# Varying a minibinder against GrpE

The target was the nucleotide exchange factor GrpE from Hyphomicrobiales.

Target sequence: MMADGAEPKNVEAVLLDLALEGWRFQKLFARAMTKLDAGEALRFANQHRYFVRRIGESLQSVGIRLENVEGEPYDAGSAVTAINIADFEPDDELVVDQMIEPIVMNAAGLLRPGTVTLRKAGQ

Starting binder sequence: MSEEERKQDEKDLEEIKEIFRLFDKVGEDEEPLDRVFERALRHLEGSEDPIETLRRMVREDPISPQQELFVKFMIVFLQLAEFRRRS

Modelled complex:
């Protein structure tokens, strides 16, 4: 477990943390808006949208890209980890239902696999 | 919806409510925040404790209430990232 606060942090790692948590919050926020009358939600939505956009732009400037594959076909060679794979049969045709965490790429290739849920094609 | 999806939704909604309480005074002004963001990144360069570094920035730098809130977004999200790594 890395918990040594004496080590300097790479700004790119901090940016990636912020981007991933921003992604997770975006999903939460979208779901909350459909279920709650969040009278102050608009005040935060603009700042959150700016936050996510600015972080992504900063990552892109150093060659780090976030990729979203929601709705695309899934197979075992995809650059994602599927958290609900056990719900399906081996010969089911599957697509990415929700992208919980994006795929992270750099110039050398895959930096971090994404995290997804799956659904049967056609659903 | 599965029972686990329902429980996760309830936890997610409570988390969002708590985040809103922390940032209840956020303005909706989309004025450029680039300067405070770039200054935060400069503070973070070589930092041994990013969260404390940003807290210090909020306490000591001359920043507007809107800029302060933006840095608080950064702090909360880094706290969440750290929590996930410990889980």
């Amino acid at each position: 477990m890395m918990a040594d606060g004496a080590e300097p942090k790479n700004v790119e790692a901090v940016l990636l943390d912020l981007a991933l948590e921003g992604w997770r919050f975006q999903k939460l926020f979208a779901r909350a808006m459909t279920k709650l009358d969040a009278g102050e939600a608009l005040r935060f939505a603009n700042q959150h949208r700016y936050f996510v956009r600015r972080i992504g732009e900063s990552l892109q400037s150093v060659g780090i890209r976030l990729e979203n594959v929601e709705g695309e076909p899934y197979d075992a060679g995809s650059a994602v980890t599927a958290i609900n794979i056990a719900d399906f049969e081996p010969d089911d045709e599957l697509v990415v239902d929700q992208m919980i965490e994006p795929i992270v790429m750099n110039a050398a290739g895959l930096l971090r696999p994404g995290t997804v849920t799956l659904r049967k094609a056609g659903q | 919806m599965s029972e686990e999806e329902r429980k996760q939704d309830e936890k997610d909604l409570e988390e969002i409510k708590e985040i809103f309480r922390l940032f209840d005074k956020v303005g909706e002004d989309e004025e450029p925040l680039d300067r405070v963001f770039e200054r935060a990144l400069r503070h973070l360069e070589g930092s041994e404790d990013p969260i404390e570094t940003l807290r210090r920035m909020v306490r000591e730098d001359p920043i507007s209430p809107q800029q302060e809130l933006f840095v608080k977004f950064m702090i909360v999200f880094l706290q969440l990232a750290e929590f996930r790594r410990r889980s």

All structures and binding effects here were predicted from computer models rather than measured.

## E to R at position 48, A to E at position 81

This double mutant was predicted to bind more weakly than its parent, the starting design. Binder E48 had only grazed target P8 and K9, while A81 sat against target D17 and E21. The mutant could not be placed reliably, perhaps because glutamate crowded that acidic pair, although neither substitution was tested alone.

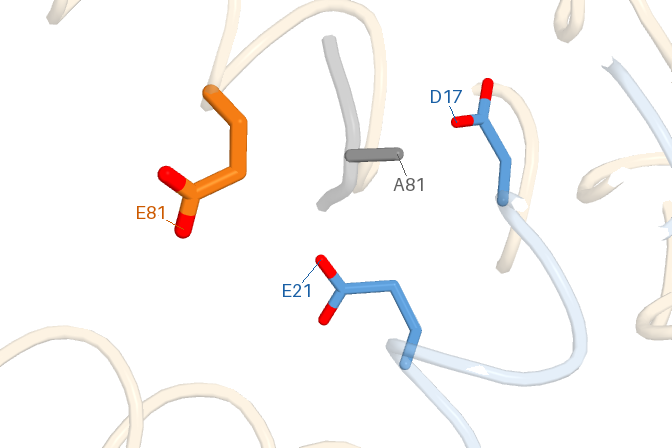
A to E at position 81, overlaid on the parent's pose, with the old side chain gray, the new one orange and target D17 and E21 blue. In every panel, a dashed line is a polar contact in that particular model; the discussion ignores those that don't recur across predictions.

## A to Y at position 81

Tyrosine at position 81 also weakened the modelled interaction. Alanine had fitted against target D17 and E21, but with tyrosine no dependable binding arrangement emerged, suggesting little room for a larger side chain.

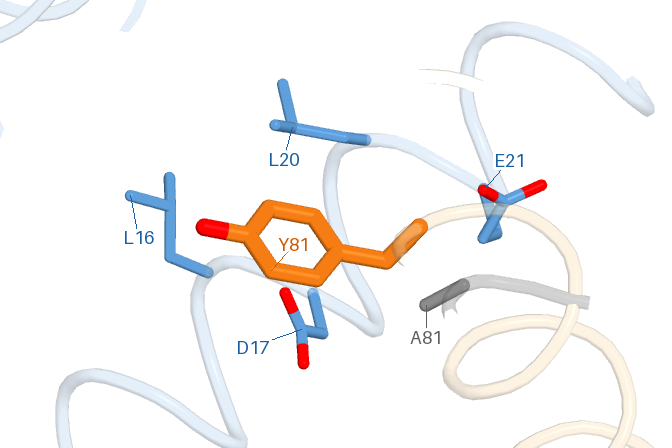
A to Y at position 81, overlaid on the parent's pose near target L16, D17, L20 and E21.

## F to K at position 23, L to K at position 78

The calculation disfavored the two lysines. Binder F23 had rested on target F44, and L78 on target V14 and L18. Putting charges against these hydrophobic patches may explain why the mutant found no convincing position, but either substitution could have been responsible.

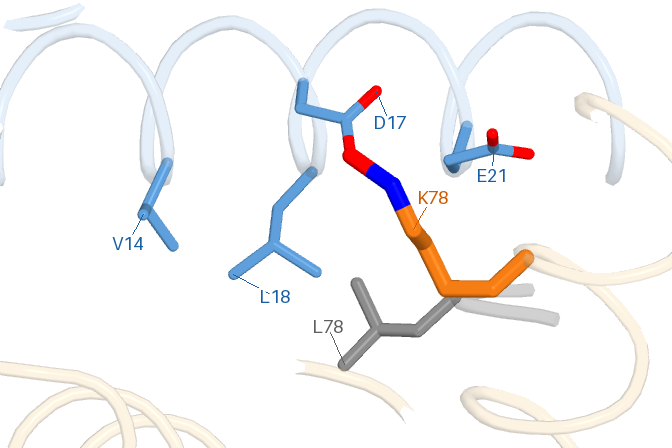
L to K at position 78, with target V14, D17, L18 and E21.

## V to A at position 26

Alanine at position 26 left predicted binding about the same, and the parent was kept. Valine's contact with target F44 disappeared, as did binder D12's salt bridge to target R31 and binder I16's packing against target F25. Those contacts apparently mattered little here.

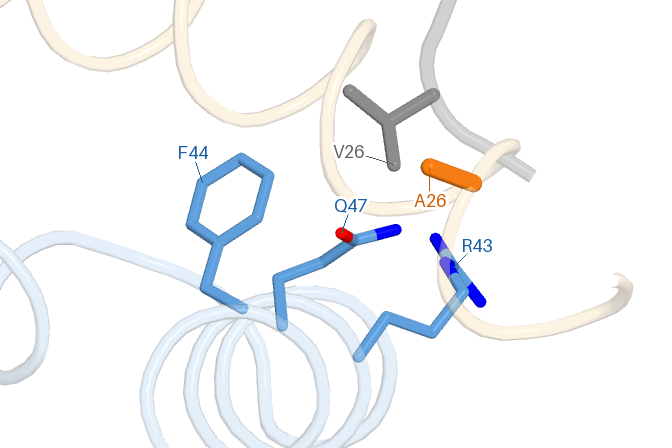
V to A at position 26, with target R43, F44 and Q47.

## D to Y at position 24, P to W at position 50

This mutant was less likely to bind, by the model. Binder D24 had formed a salt bridge with target R43, and P50, in helix 3, had touched target K9 and V14. The mutant's placement was uncertain, possibly reflecting the lost charge, the added bulk or both.

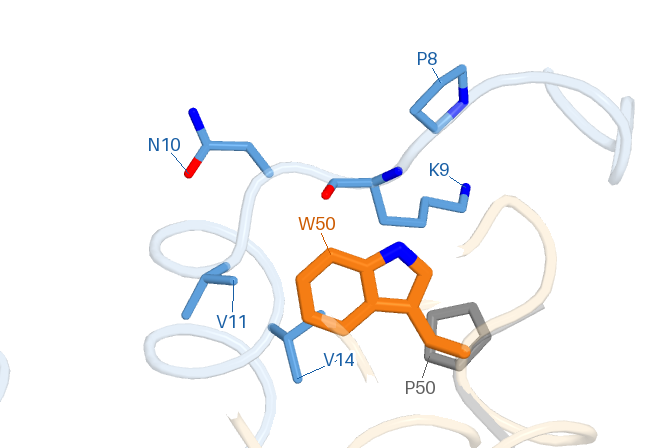
P to W at position 50, overlaid on the parent's pose near target K9, N10, V11 and V14.

## F to P at position 37, A to K at position 81

The modelled interaction got weaker with this pair, and no reliable complex formed. Binder F37 had lain against target L15, R54 and I55. Proline removed that ring and may have distorted helix 2. Lysine offered a complementary charge to target D17 and E21, but may have been too large for alanine's space.

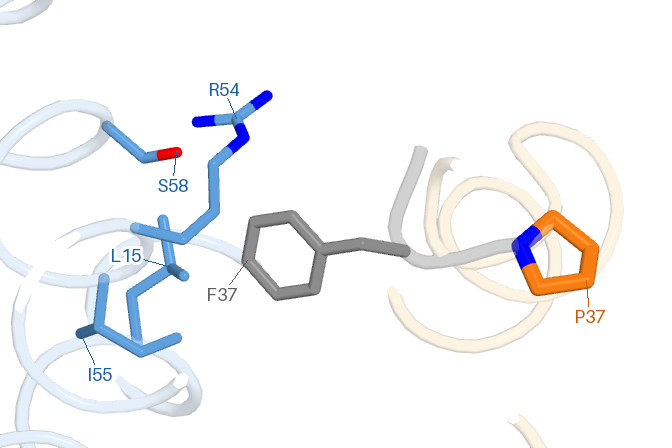
F to P at position 37, overlaid on the parent's pose near target L15, R54, I55 and S58.

## D to S at position 29

The calculation was essentially indifferent to serine at position 29, so the parent stayed. Neither residue at this loop position made a consistent target contact. Elsewhere, binder D12, I19 and F37 lost contacts with target R31, F25 and L15, respectively, at no evident cost.

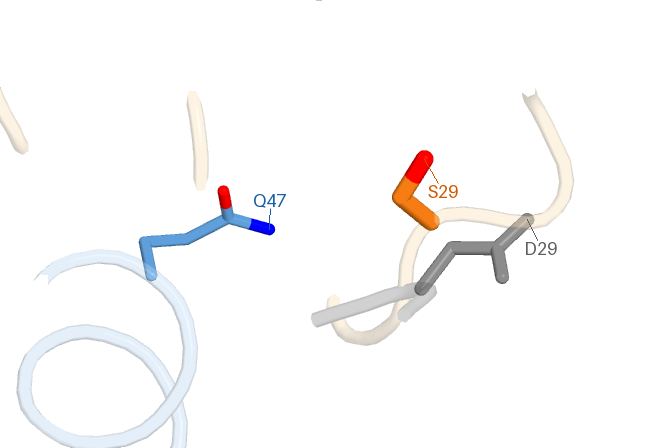
D to S at position 29, with target Q47.

## P to M at position 50

Methionine at position 50 was disfavored by the calculation. Proline had nestled against target K9 and V14, whereas the mutant had no well-defined placement. Proline's compact ring may suit this spot, or its rigidity may help shape helix 3.

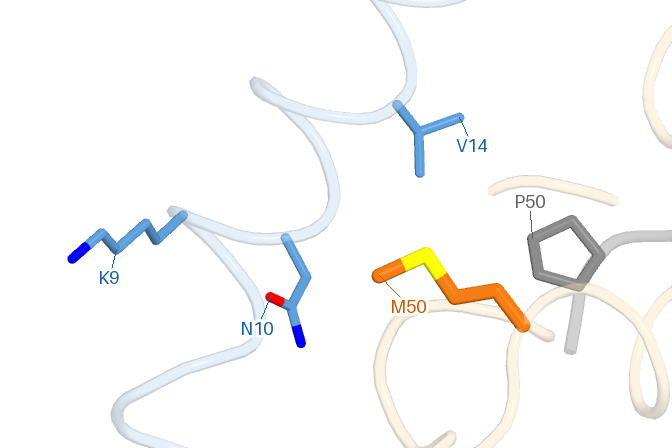
P to M at position 50, with target K9, N10 and V14.

## V to E at position 26, P to E at position 50

With two new glutamates, the binder was predicted to bind more weakly. V26 had contacted target F44, and P50 target K9 and V14, but the mutant's contacts could not be assigned with confidence. Since position 26 had tolerated alanine, losing proline again was a plausible cause, though charge beside target F44 could also have hurt.

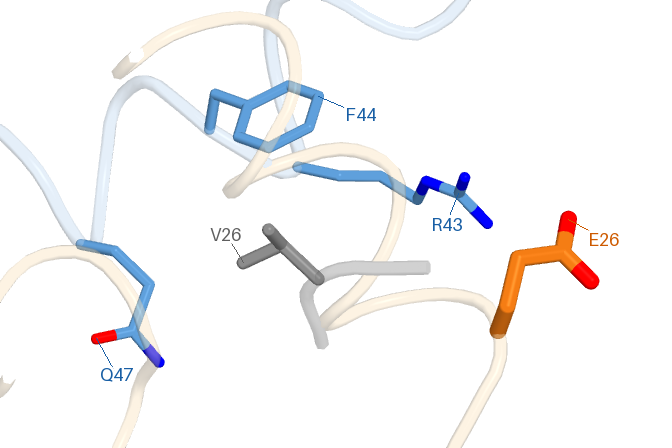
V to E at position 26, overlaid on the parent's pose near target R43, F44 and Q47.

## D to Q at position 9, F to M at position 23

This pair strengthened the modelled interaction, and the mutant became the parent. In helix 1, binder D9 had formed salt bridges with target R31 and K35, and F23 had leaned on target F44. Neither replacement held a steady contact, so the contacts did not explain the gain, and neither substitution could be credited alone.

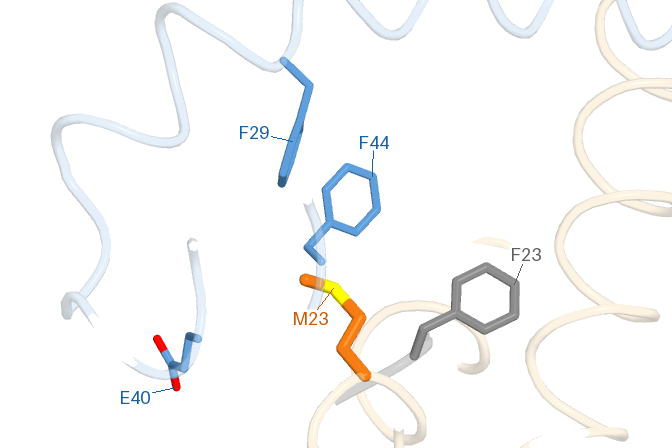
F to M at position 23, with target F29, E40 and F44.

## E to F at position 28

With phenylalanine at position 28, the binder was predicted to bind far more tightly, and the substitution was carried forward. The loop glutamate had made no lasting contact, while the new ring just brushed target Q47. Binder D24 also regained its salt bridge to target R43. An uncharged ring may have helped the loop settle, but these modest contacts did not fully explain so large a gain.

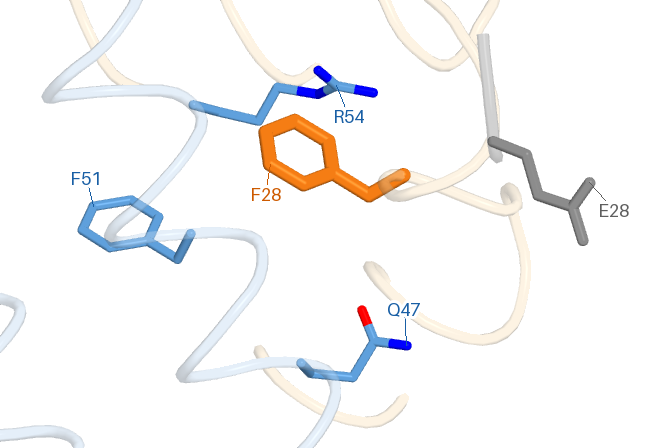
E to F at position 28, with the parent overlaid on the mutant's pose near target Q47, F51 and R54.

## F to V at position 28

Valine at the same position made the modelled interaction weaker. Where phenylalanine had skimmed target Q47, valine packed against target Y50. Binder D24 also gained a hydrogen bond to target Q47, and binder D12 and F37 gained packing with target L28 and L59. The added contacts did not explain the decline; the site may prefer a large aromatic side chain.

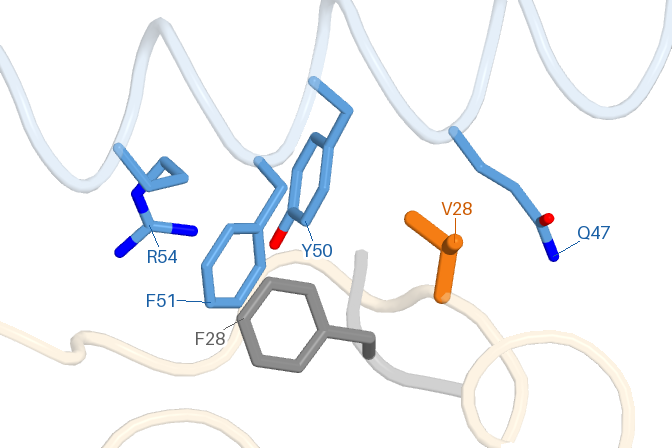
F to V at position 28, with target Q47, Y50, F51 and R54.

## R to A at position 84

The calculation strongly disfavored alanine at position 84. In helix 4, binder R84 had formed a salt bridge with target E21 and lain against target R24 despite their like charges. Without it, no trustworthy complex emerged, suggesting that those contacts outweighed the repulsion.

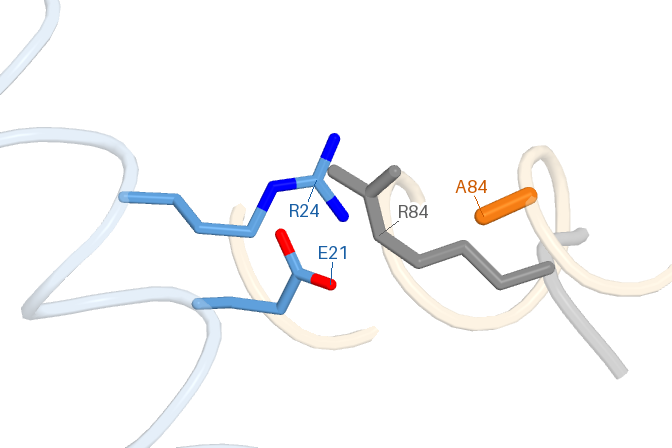
R to A at position 84, with target E21 and R24.

## K to L at position 17, L to M at position 80

This mutant was more likely to bind, by the model, and became the parent. Binder K17 had scarcely reached target F44, whereas leucine packed against it. M80 kept the contact that L80 had made with target E21. Leucine's hydrophobic match to the ring was a plausible contributor, but the two effects were not separated.

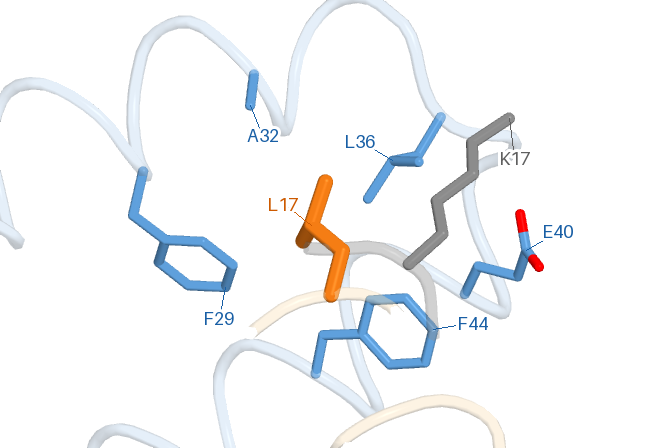
K to L at position 17, with target F29, A32, L36, E40 and F44.

## F to S at position 70, R to K at position 84

Predicted binding became much weaker with this pair, and the binder's position was unresolved. Serine removed the ring that had met target F51. Lysine kept a positive charge but may not have reproduced arginine's reach toward target E21 and R24. Either loss could have mattered.

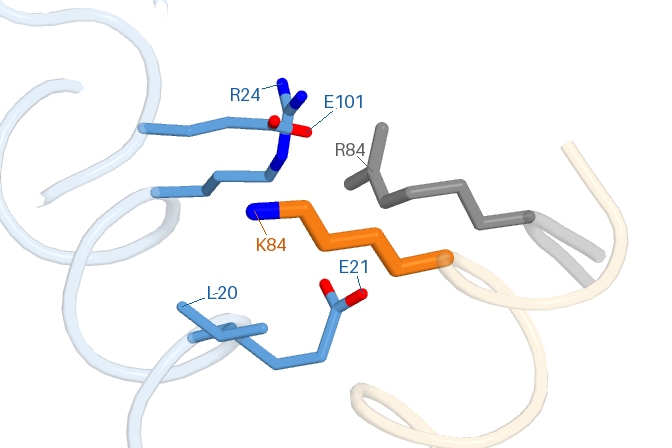
R to K at position 84, overlaid on the parent's pose near target L20, E21, R24 and E101.

## E to D at position 48, A to T at position 81

By the model, this mutant was far less likely to bind, and it could not be placed reliably. Binder E48 had no consistent contact, while A81 still sat against target D17 and E21. Threonine was not tested alone, but every mutant that enlarged position 81 had fared worse, pointing to a tight fit.

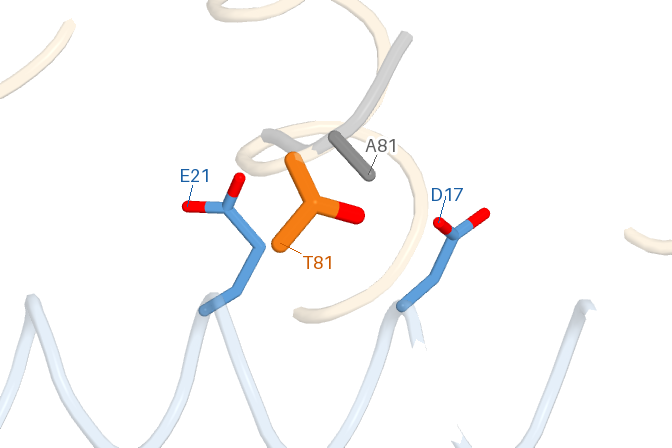
A to T at position 81, overlaid on the parent's pose near target D17 and E21.

## L to F at position 78

Phenylalanine at position 78 greatly weakened the modelled interaction. Leucine had fitted among target V14, D17 and L18, whereas the mutant had no convincing binding arrangement. Together with the earlier lysine mutant, this suggested that the site needs leucine's shape as well as its hydrophobicity.

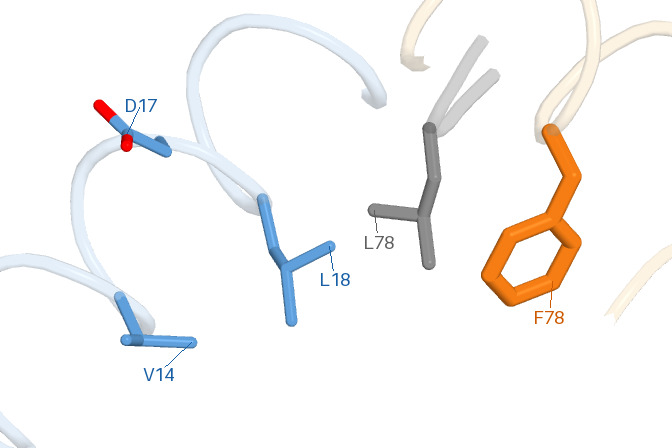
L to F at position 78, with target V14, D17 and L18.

## E to M at position 30, G to H at position 46

These substitutions were heavily disfavored by the calculation. Binder E30 had made no stable contact, while methionine met target Y50 and F51 and formed a backbone hydrogen bond with target Q47. However, histidine lost glycine's faint contact with target N10, and binder L17 came away from target F44. That loss, or reduced loop flexibility without glycine, may have outweighed the new packing.

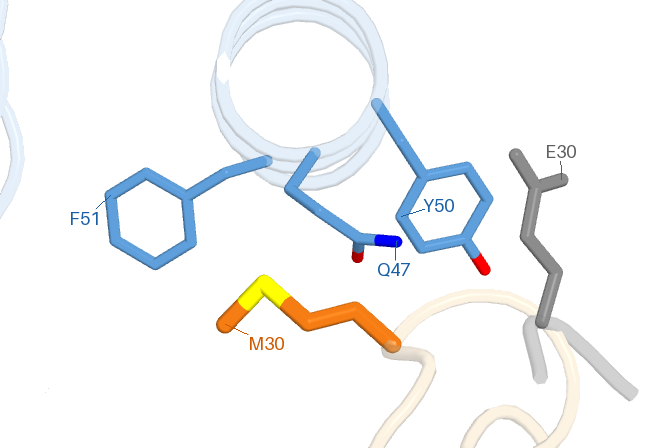
E to M at position 30, with the parent overlaid on the mutant's pose near target Q47, Y50 and F51.

## The final design and what GrpE wants from a binder

The best design overall was: MSEEERKQQEKDLEEILEIFRLMDKVGFDEEPLDRVFERALRHLEGSEDPIETLRRMVREDPISPQQELFVKFMIVFLQMAEFRRRS

It carried D to Q at position 9, K to L at position 17, F to M at position 23, E to F at position 28 and L to M at position 80. It was predicted to bind far more tightly than the start, with a confidently modelled interface. In that complex, binder Q9 rested on target L28, and binder F28 on target Q47 and Y50.

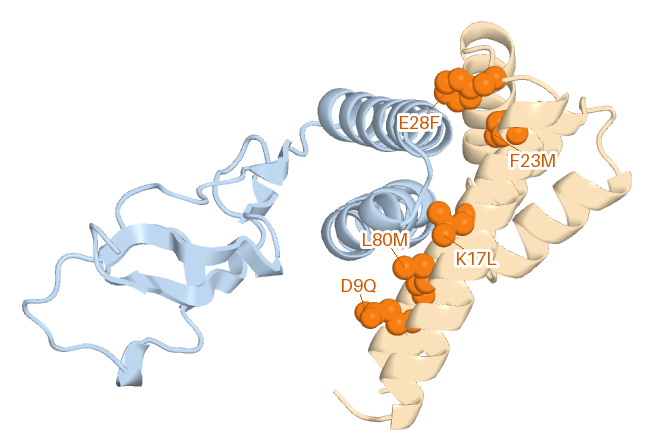
The final complex, with the target pale blue, the binder pale orange and side chains that differ from the start as orange spheres.

The predictions favored a broad hydrophobic face against GrpE's helices. Binder L13, I16, L17 and F20 covered the patch around target F25, F29 and F44, while binder F37, F70, F73, M74 and F77 covered target L15, L18, F25 and F51, though none was tested singly. At binder position 28, an aromatic ring was preferred to glutamate or valine. Salt bridges flanked this face, joining binder D24, R84 and R85 to target R43, E21 and D17, with the clearest evidence for arginine at position 84.

The calculation also favored a close fit around target V14, D17 and E21, with proline at binder position 50, leucine at 78 and alanine at 81. By these predictions, the things to avoid were extra bulk or charge at those positions and replacing binder R84 or F28.